The only tryptophan in the Divergent AAA domain protein from Bacillota lies in a loop beside a stretch of strands bearing both hydrophobic and charged side chains. This surface is the site for an antibody Fv, numbered sequentially along each chain. All structures and outcomes here are predictions, untested by experiment.

Target: MLRFENQNIEFKQEYMSDIQKEVMAFANAQGGTVLIGVRKDGMVMGVENPDEVMLQVENYLKDSLALDIMPFVSIRMIEVEEKQVVEIEVSTWTNRPYYLREKGLKPSGVYIRKGSSSQPMTDEGIYEMIVENSGKSFESS

Starting design: VH: EVQLQQSGAELVKAGASVKLSCPASGLTFTSNEMHWVKQRPEQGLEWIGRINLFLRVKKFDPKFQGKATITADTSSNTAYLQLSSLTSEDTAVYYCARQENFILFYWGQGTTLTVSS VL: DIQMTQSSSSFSVSLGDRVTITCKATEDIYKKVAWYQQKPGSAPRLLISGAKYLHTGVPSRFSGSGSGKDYTLSITSLQTEDVATYYCQQYNSDPWTFGGGTKLEIK

At the outset, heavy-chain CDR-H3 lies against target F72 to S74 and E89 to W93, and heavy-chain E33 forms a salt bridge with target R76. Light-chain K31 pairs with target D68, while light-chain Y53 rests on target F72 and F138. This design serves as the current lead.

Round 1 makes heavy-chain F102->N, and computed binding holds level. The CDR-H3 phenylalanine covers target F72, V73, S74 and E89 to S91. Asparagine keeps only the packing on E89 but hydrogen-bonds to the backbone of F72 and E89, which may offset the lost surface. The current lead keeps F102.

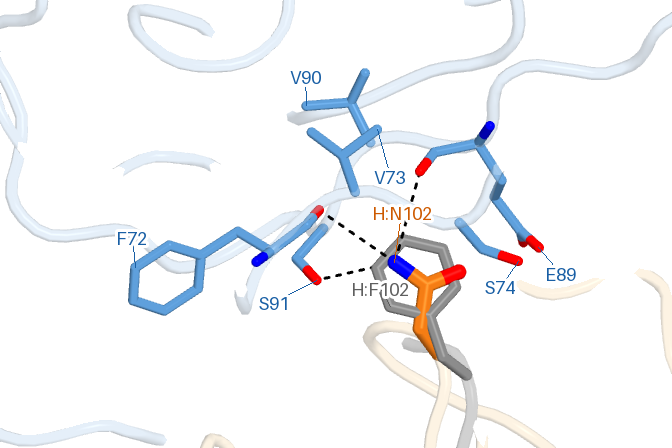
Heavy-chain F102->N among target F72 to S74 and E89 to S91, with the old side chain gray, the new one orange and the target blue. The close-ups each come from a single predicted structure, whose polar contacts are dashed; the text follows the consensus of the predictions, so the two can differ.

Round 2 tries light-chain Y30->L, and computed binding goes up. In CDR-L1, tyrosine only grazes target E58, K62, M70 and P71, whereas leucine settles against E58 and M70. A compact aliphatic group probably fits better between the helix and the methionine. Elsewhere, light-chain T56 gains a hydrogen bond to the backbone of target F138, while heavy-chain V57 loses target V80 and heavy-chain Q99 loses its bond to target E89. This becomes the current lead.

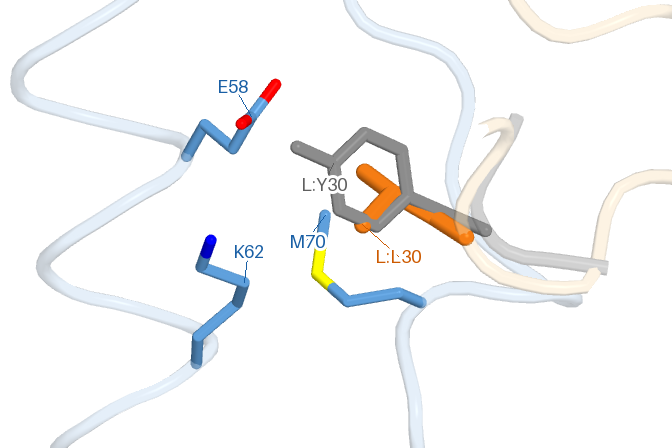
Light-chain Y30->L beside target E58, K62 and M70.

With heavy-chain F102->E in round 3, computed binding goes down sharply. Glutamate hydrogen-bonds to target S74 but gives up much of the ring's packing and puts a negative charge beside target E89. The pose shifts, and despite some new contacts, the salt bridge from heavy-chain E33 to target R76 breaks. Since neutral asparagine is tolerated, charge repulsion is the likely cause. The change is dropped.

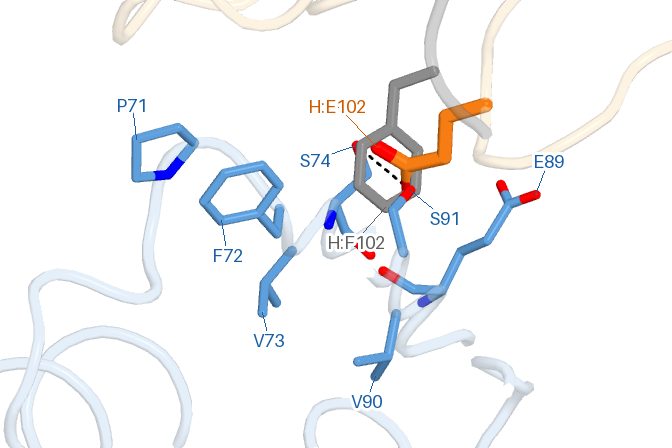
Heavy-chain F102->E with target P71 to S74 and E89 to S91.

Round 4 combines light-chain Y53->F/T56->L in CDR-L2, with little effect on computed binding. Phenylalanine keeps the tyrosine's contacts with target F72, N95 and F138. Leucine trades the threonine's hydrogen bonds to F138 for packing on target E139 and S141, apparently an even exchange. Neither change is kept.

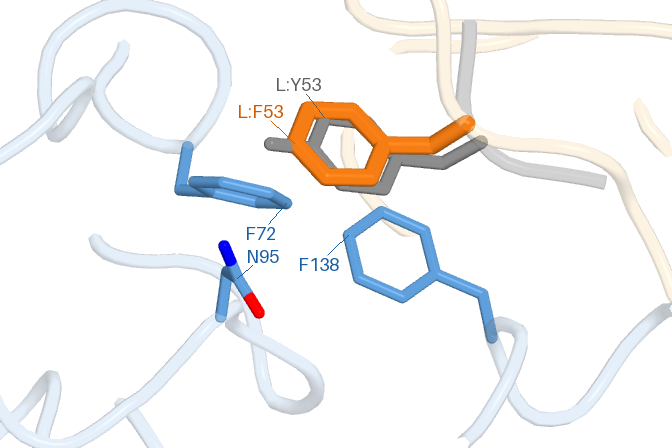
Light-chain Y53->F against target F72, N95 and F138.

Round 5 pairs heavy-chain L55->S/light-chain Y53->H, and computed binding goes down. The CDR-H2 leucine only brushes target L2, I78 and E87, and serine makes no lasting contact. Histidine loses the tyrosine's hold on target F72, N95 and F138. A smaller, more polar ring may suit those phenylalanines poorly, though either change could be responsible. The current lead stays.

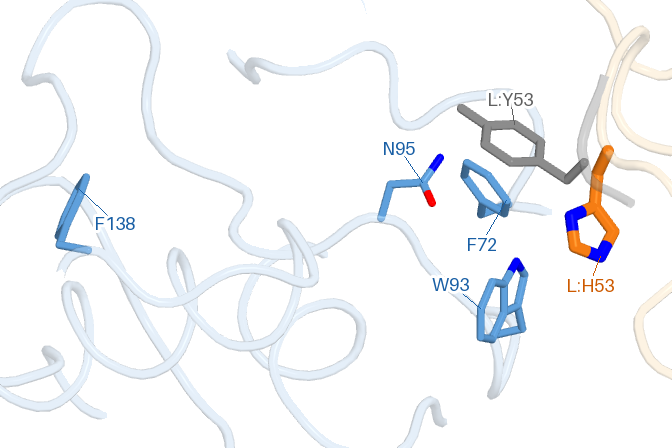
Light-chain Y53->H near target F72, W93, N95 and F138.

For heavy-chain L55->D/light-chain T56->N in round 6, computed binding goes down steeply. No reliable pose emerges, so the new contacts are unknown. Aspartate would bring a charge near hydrophobic target L2 and I78 and acidic E87, and asparagine might disturb the bonds to target F138. The two effects cannot be separated, and both changes are discarded.

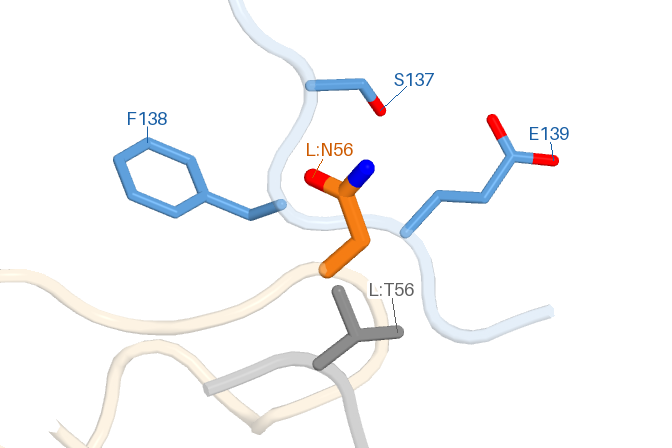
Light-chain T56->N beside target S137, F138 and E139.

Round 7 brings heavy-chain T30->E/light-chain L30->I, and computed binding goes down. In CDR-H1, threonine's faint contact with target S141 gives way to a salt bridge with target R3. Isoleucine, however, loses the leucine's packing on target E58 and merely skims M70 and P71, and neighboring light-chain K31 loses its salt bridge to target D68. Branching closer to the backbone may fit badly here, though neither change is tested alone. The pair is set aside.

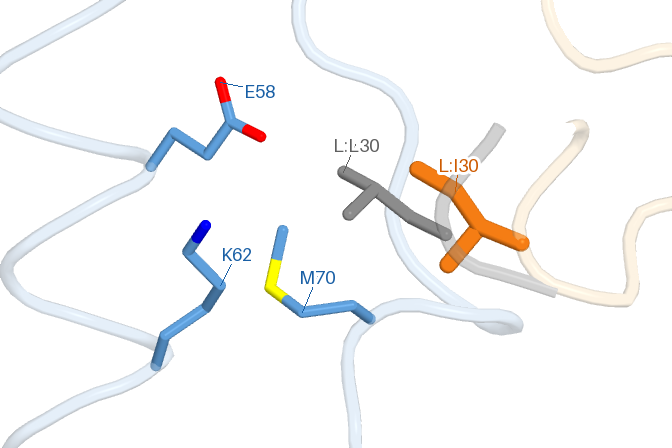
Light-chain L30->I with target E58, K62 and M70.

Light-chain Y53->F on its own, in round 8, leaves computed binding about where it is. The ring still lies on target F72 and F138, although contact with N95 lapses. This suggests that the ring matters more than its hydroxyl. The current lead retains tyrosine.

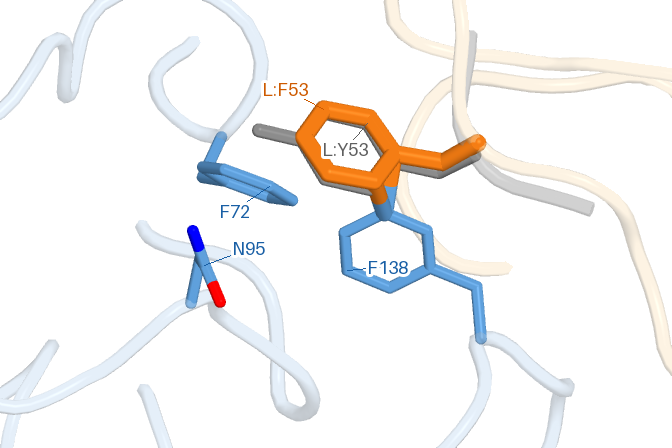
Light-chain Y53->F next to target F72, N95 and F138.

Round 9 makes heavy-chain E100->L/F102->W, and computed binding goes down by a wide margin. Beforehand, E100 lightly touches target W93, S140 and S141, while F102 is surrounded by target residues. The variant cannot be placed with confidence. Tryptophan may be too bulky, but losing the glutamate could also alter CDR-H3. Neither is carried forward.

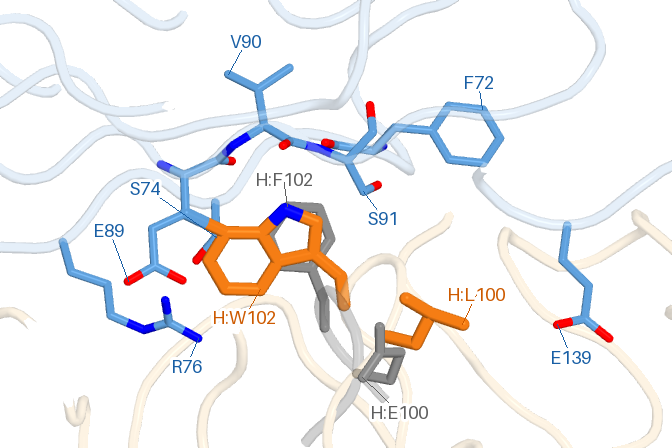
Heavy-chain E100->L/F102->W with target F72, S74, R76, E89 to S91 and E139.

Round 10 tests heavy-chain N101->V, and computed binding goes down heavily. This CDR-H3 asparagine hydrogen-bonds to target S91 and T92, including the T92 backbone, and rests against W93. Valine's side chain cannot form such bonds, and the model finds no dependable pose. The amide probably anchors the loop, and N101 stays.

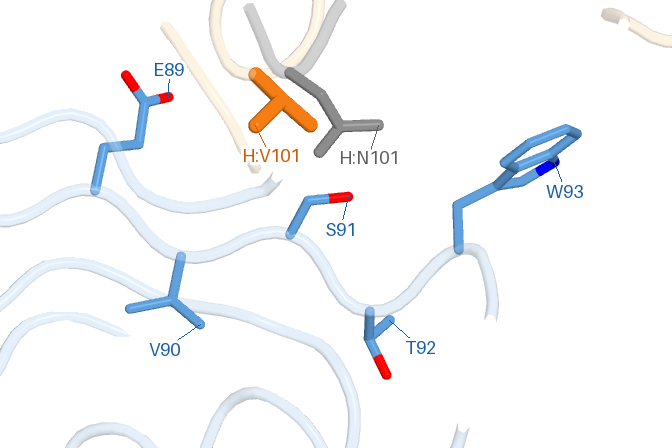
Heavy-chain N101->V alongside target E89 to W93.

In round 11, light-chain S49->G makes no real difference to computed binding. The framework serine has no persistent target contact, and glycine only just reaches target F138. The position seems peripheral, and the current lead is unchanged.

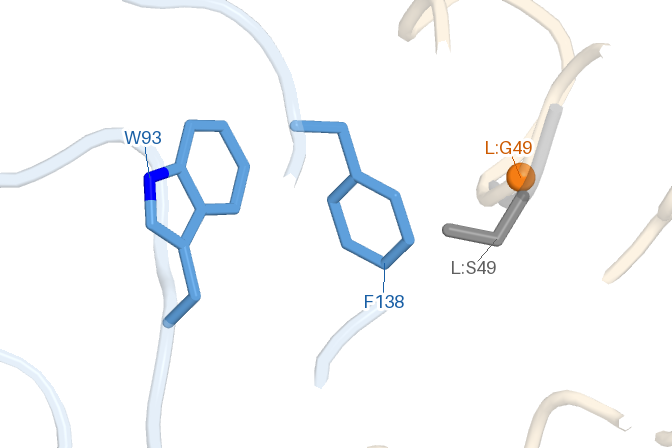
Light-chain S49->G near target W93 and F138.

Round 12 joins heavy-chain F102->W/light-chain Y53->I, and computed binding goes down sharply. Both original rings lie on target F72, and replacing them leaves no trustworthy pose. Tryptophan at heavy-chain 102 again accompanies a large loss, consistent with crowding, though removing the light-chain ring could contribute. Both changes are dropped.

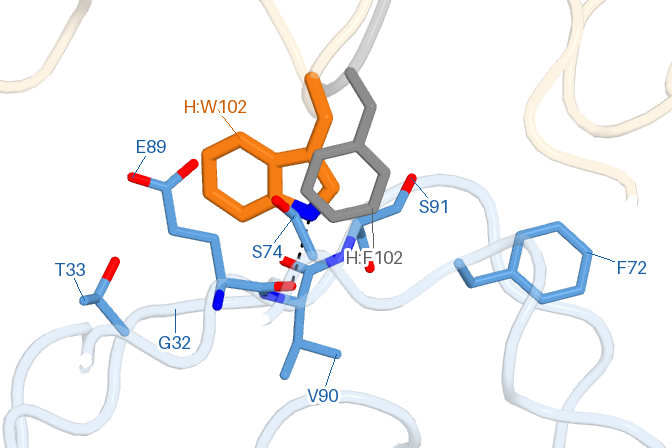
Heavy-chain F102->W with target G32, T33, F72, S74 and E89 to S91.

Round 13 makes heavy-chain F54->W/V57->T in CDR-H2, and computed binding goes up. Phenylalanine touches target I9 alone, while the broader indole also reaches R3 and L35. At heavy-chain 57, packing moves from target I78 to V80. Light-chain T56 loses a hydrogen bond to the backbone of target F138. Wider coverage of the hydrophobic strand residues may explain the gain, but the credit belongs to the pair, and both enter the current lead.

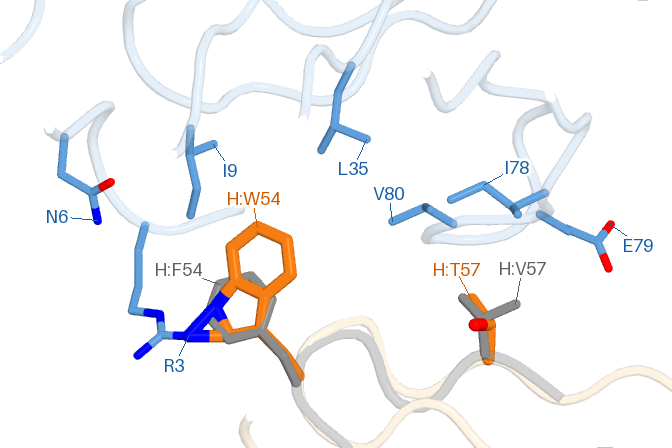
Heavy-chain F54->W/V57->T among target R3, N6, I9, L35 and I78 to V80.

With light-chain K32->W/H55->F in round 14, computed binding goes down steeply. The CDR-L1 lysine lies along target M70 and hydrogen-bonds to the V73 backbone, and the CDR-L2 histidine contacts target F138 and S140. No credible pose remains. Replacing a flexible hydrogen-bond donor with a bulky ring is a plausible cause, but the histidine change may matter too. Neither is adopted.

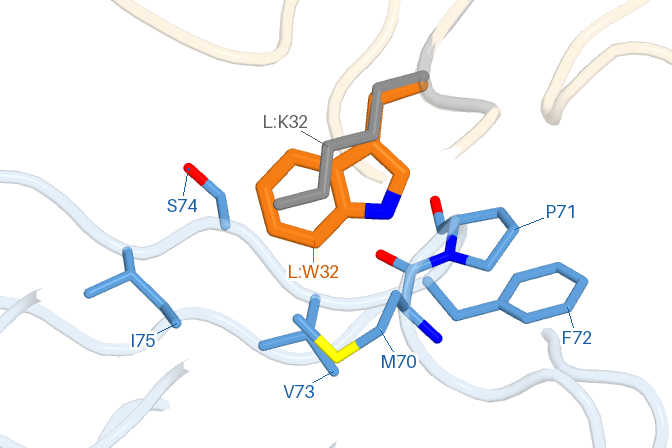
Light-chain K32->W, laid onto the earlier design's pose, with target M70 to I75.

Round 15 tries heavy-chain F102->L, and computed binding goes up. Leucine keeps the ring's contacts with target F72, V73, S74, E89 and S91, losing only V90, while heavy-chain N101 stops packing on S91. These contacts do not explain the gain by themselves. A smaller, uncharged side chain may sit with less strain, which would also fit the asparagine, glutamate and tryptophan results. The current lead takes L102.

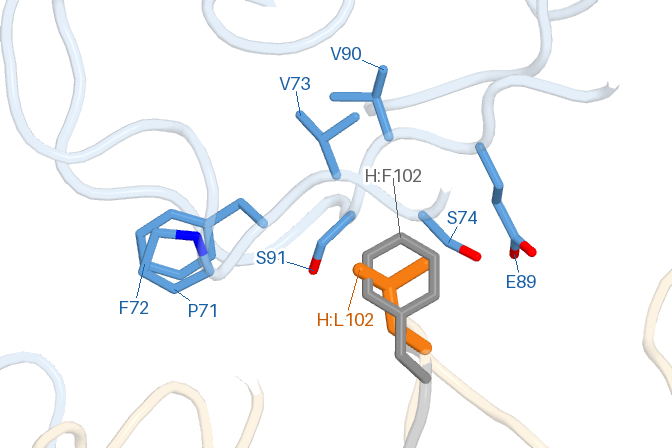
Heavy-chain F102->L among target P71 to S74 and E89 to S91.

After heavy-chain N32->R in round 16, computed binding is essentially unchanged. The CDR-H1 asparagine has no stable contact, and arginine adds a hydrogen bond to target T92. The cost of fixing a long, flexible side chain may cancel the benefit. The change is not kept.

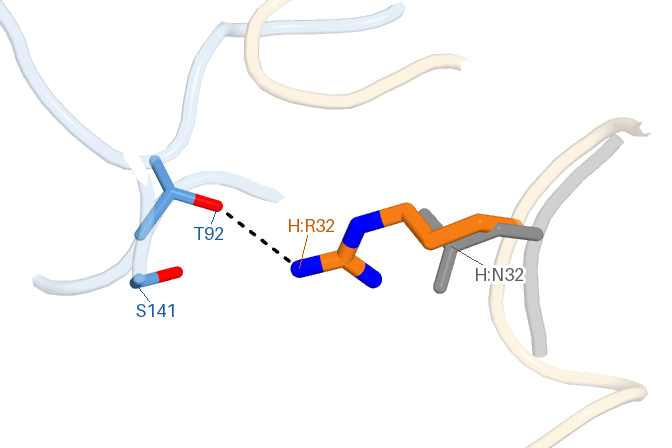
Heavy-chain N32->R near target T92 and S141.

Round 17 makes heavy-chain R56->F, and computed binding stays level. Neither side chain at this CDR-H2 position engages the target consistently, which probably explains the indifference. R56 remains.

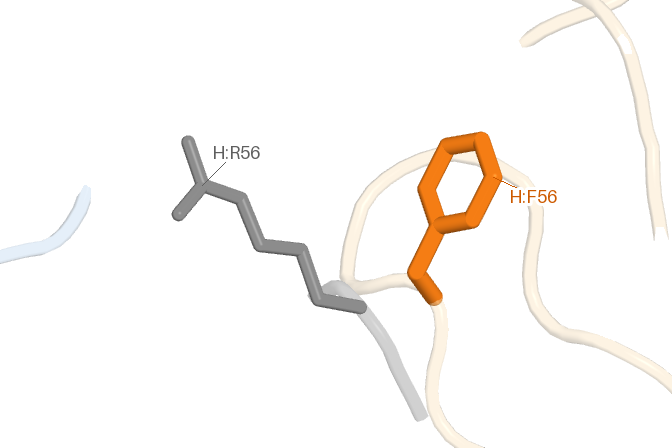
Heavy-chain R56->F, with no target residue close enough to be drawn.

The best design is the one from round 15, carrying light-chain Y30->L and heavy-chain F54->W/V57->T/F102->L. Its predicted binding is far better than the starting design's, and its interface is modelled with confidence.

Final design: VH: EVQLQQSGAELVKAGASVKLSCPASGLTFTSNEMHWVKQRPEQGLEWIGRINLWLRTKKFDPKFQGKATITADTSSNTAYLQLSSLTSEDTAVYYCARQENLILFYWGQGTTLTVSS VL: DIQMTQSSSSFSVSLGDRVTITCKATEDILKKVAWYQQKPGSAPRLLISGAKYLHTGVPSRFSGSGSGKDYTLSITSLQTEDVATYYCQQYNSDPWTFGGGTKLEIK

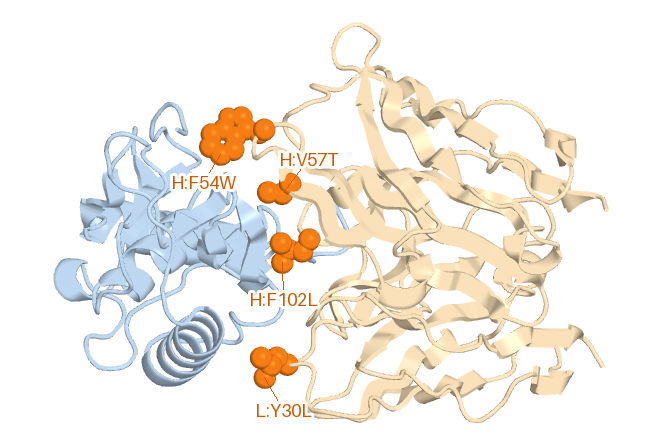
The final complex, with the target pale blue, the binder pale orange and the side chains that differ from the start as orange spheres.

For this target, the predictions favor a medium-sized hydrophobic residue at heavy-chain 102, with leucine the best of those tried between target F72 to S74 and E89 to S91. Next to it, they favor asparagine at heavy-chain 101, hydrogen-bonding to target S91 and T92. On the flanks, they prefer light-chain L30 against target E58 and M70, tyrosine or phenylalanine at light-chain 53 on target F72 and F138, and the heavy-chain W54/T57 pair over target I9 and V80. The final model also retains salt bridges from heavy-chain E33 to target R76 and from light-chain K31 to target D68, plus the bond from light-chain K32 to the target V73 backbone.

The clearest things to avoid are a negative charge at heavy-chain 102, beside target E89, and loss of the amide at heavy-chain 101. With evidence only from paired changes, the predictions also argue against tryptophan at heavy-chain 102 or light-chain 32, small polar or acidic residues at heavy-chain 55, isoleucine at light-chain 30, and histidine or isoleucine at light-chain 53.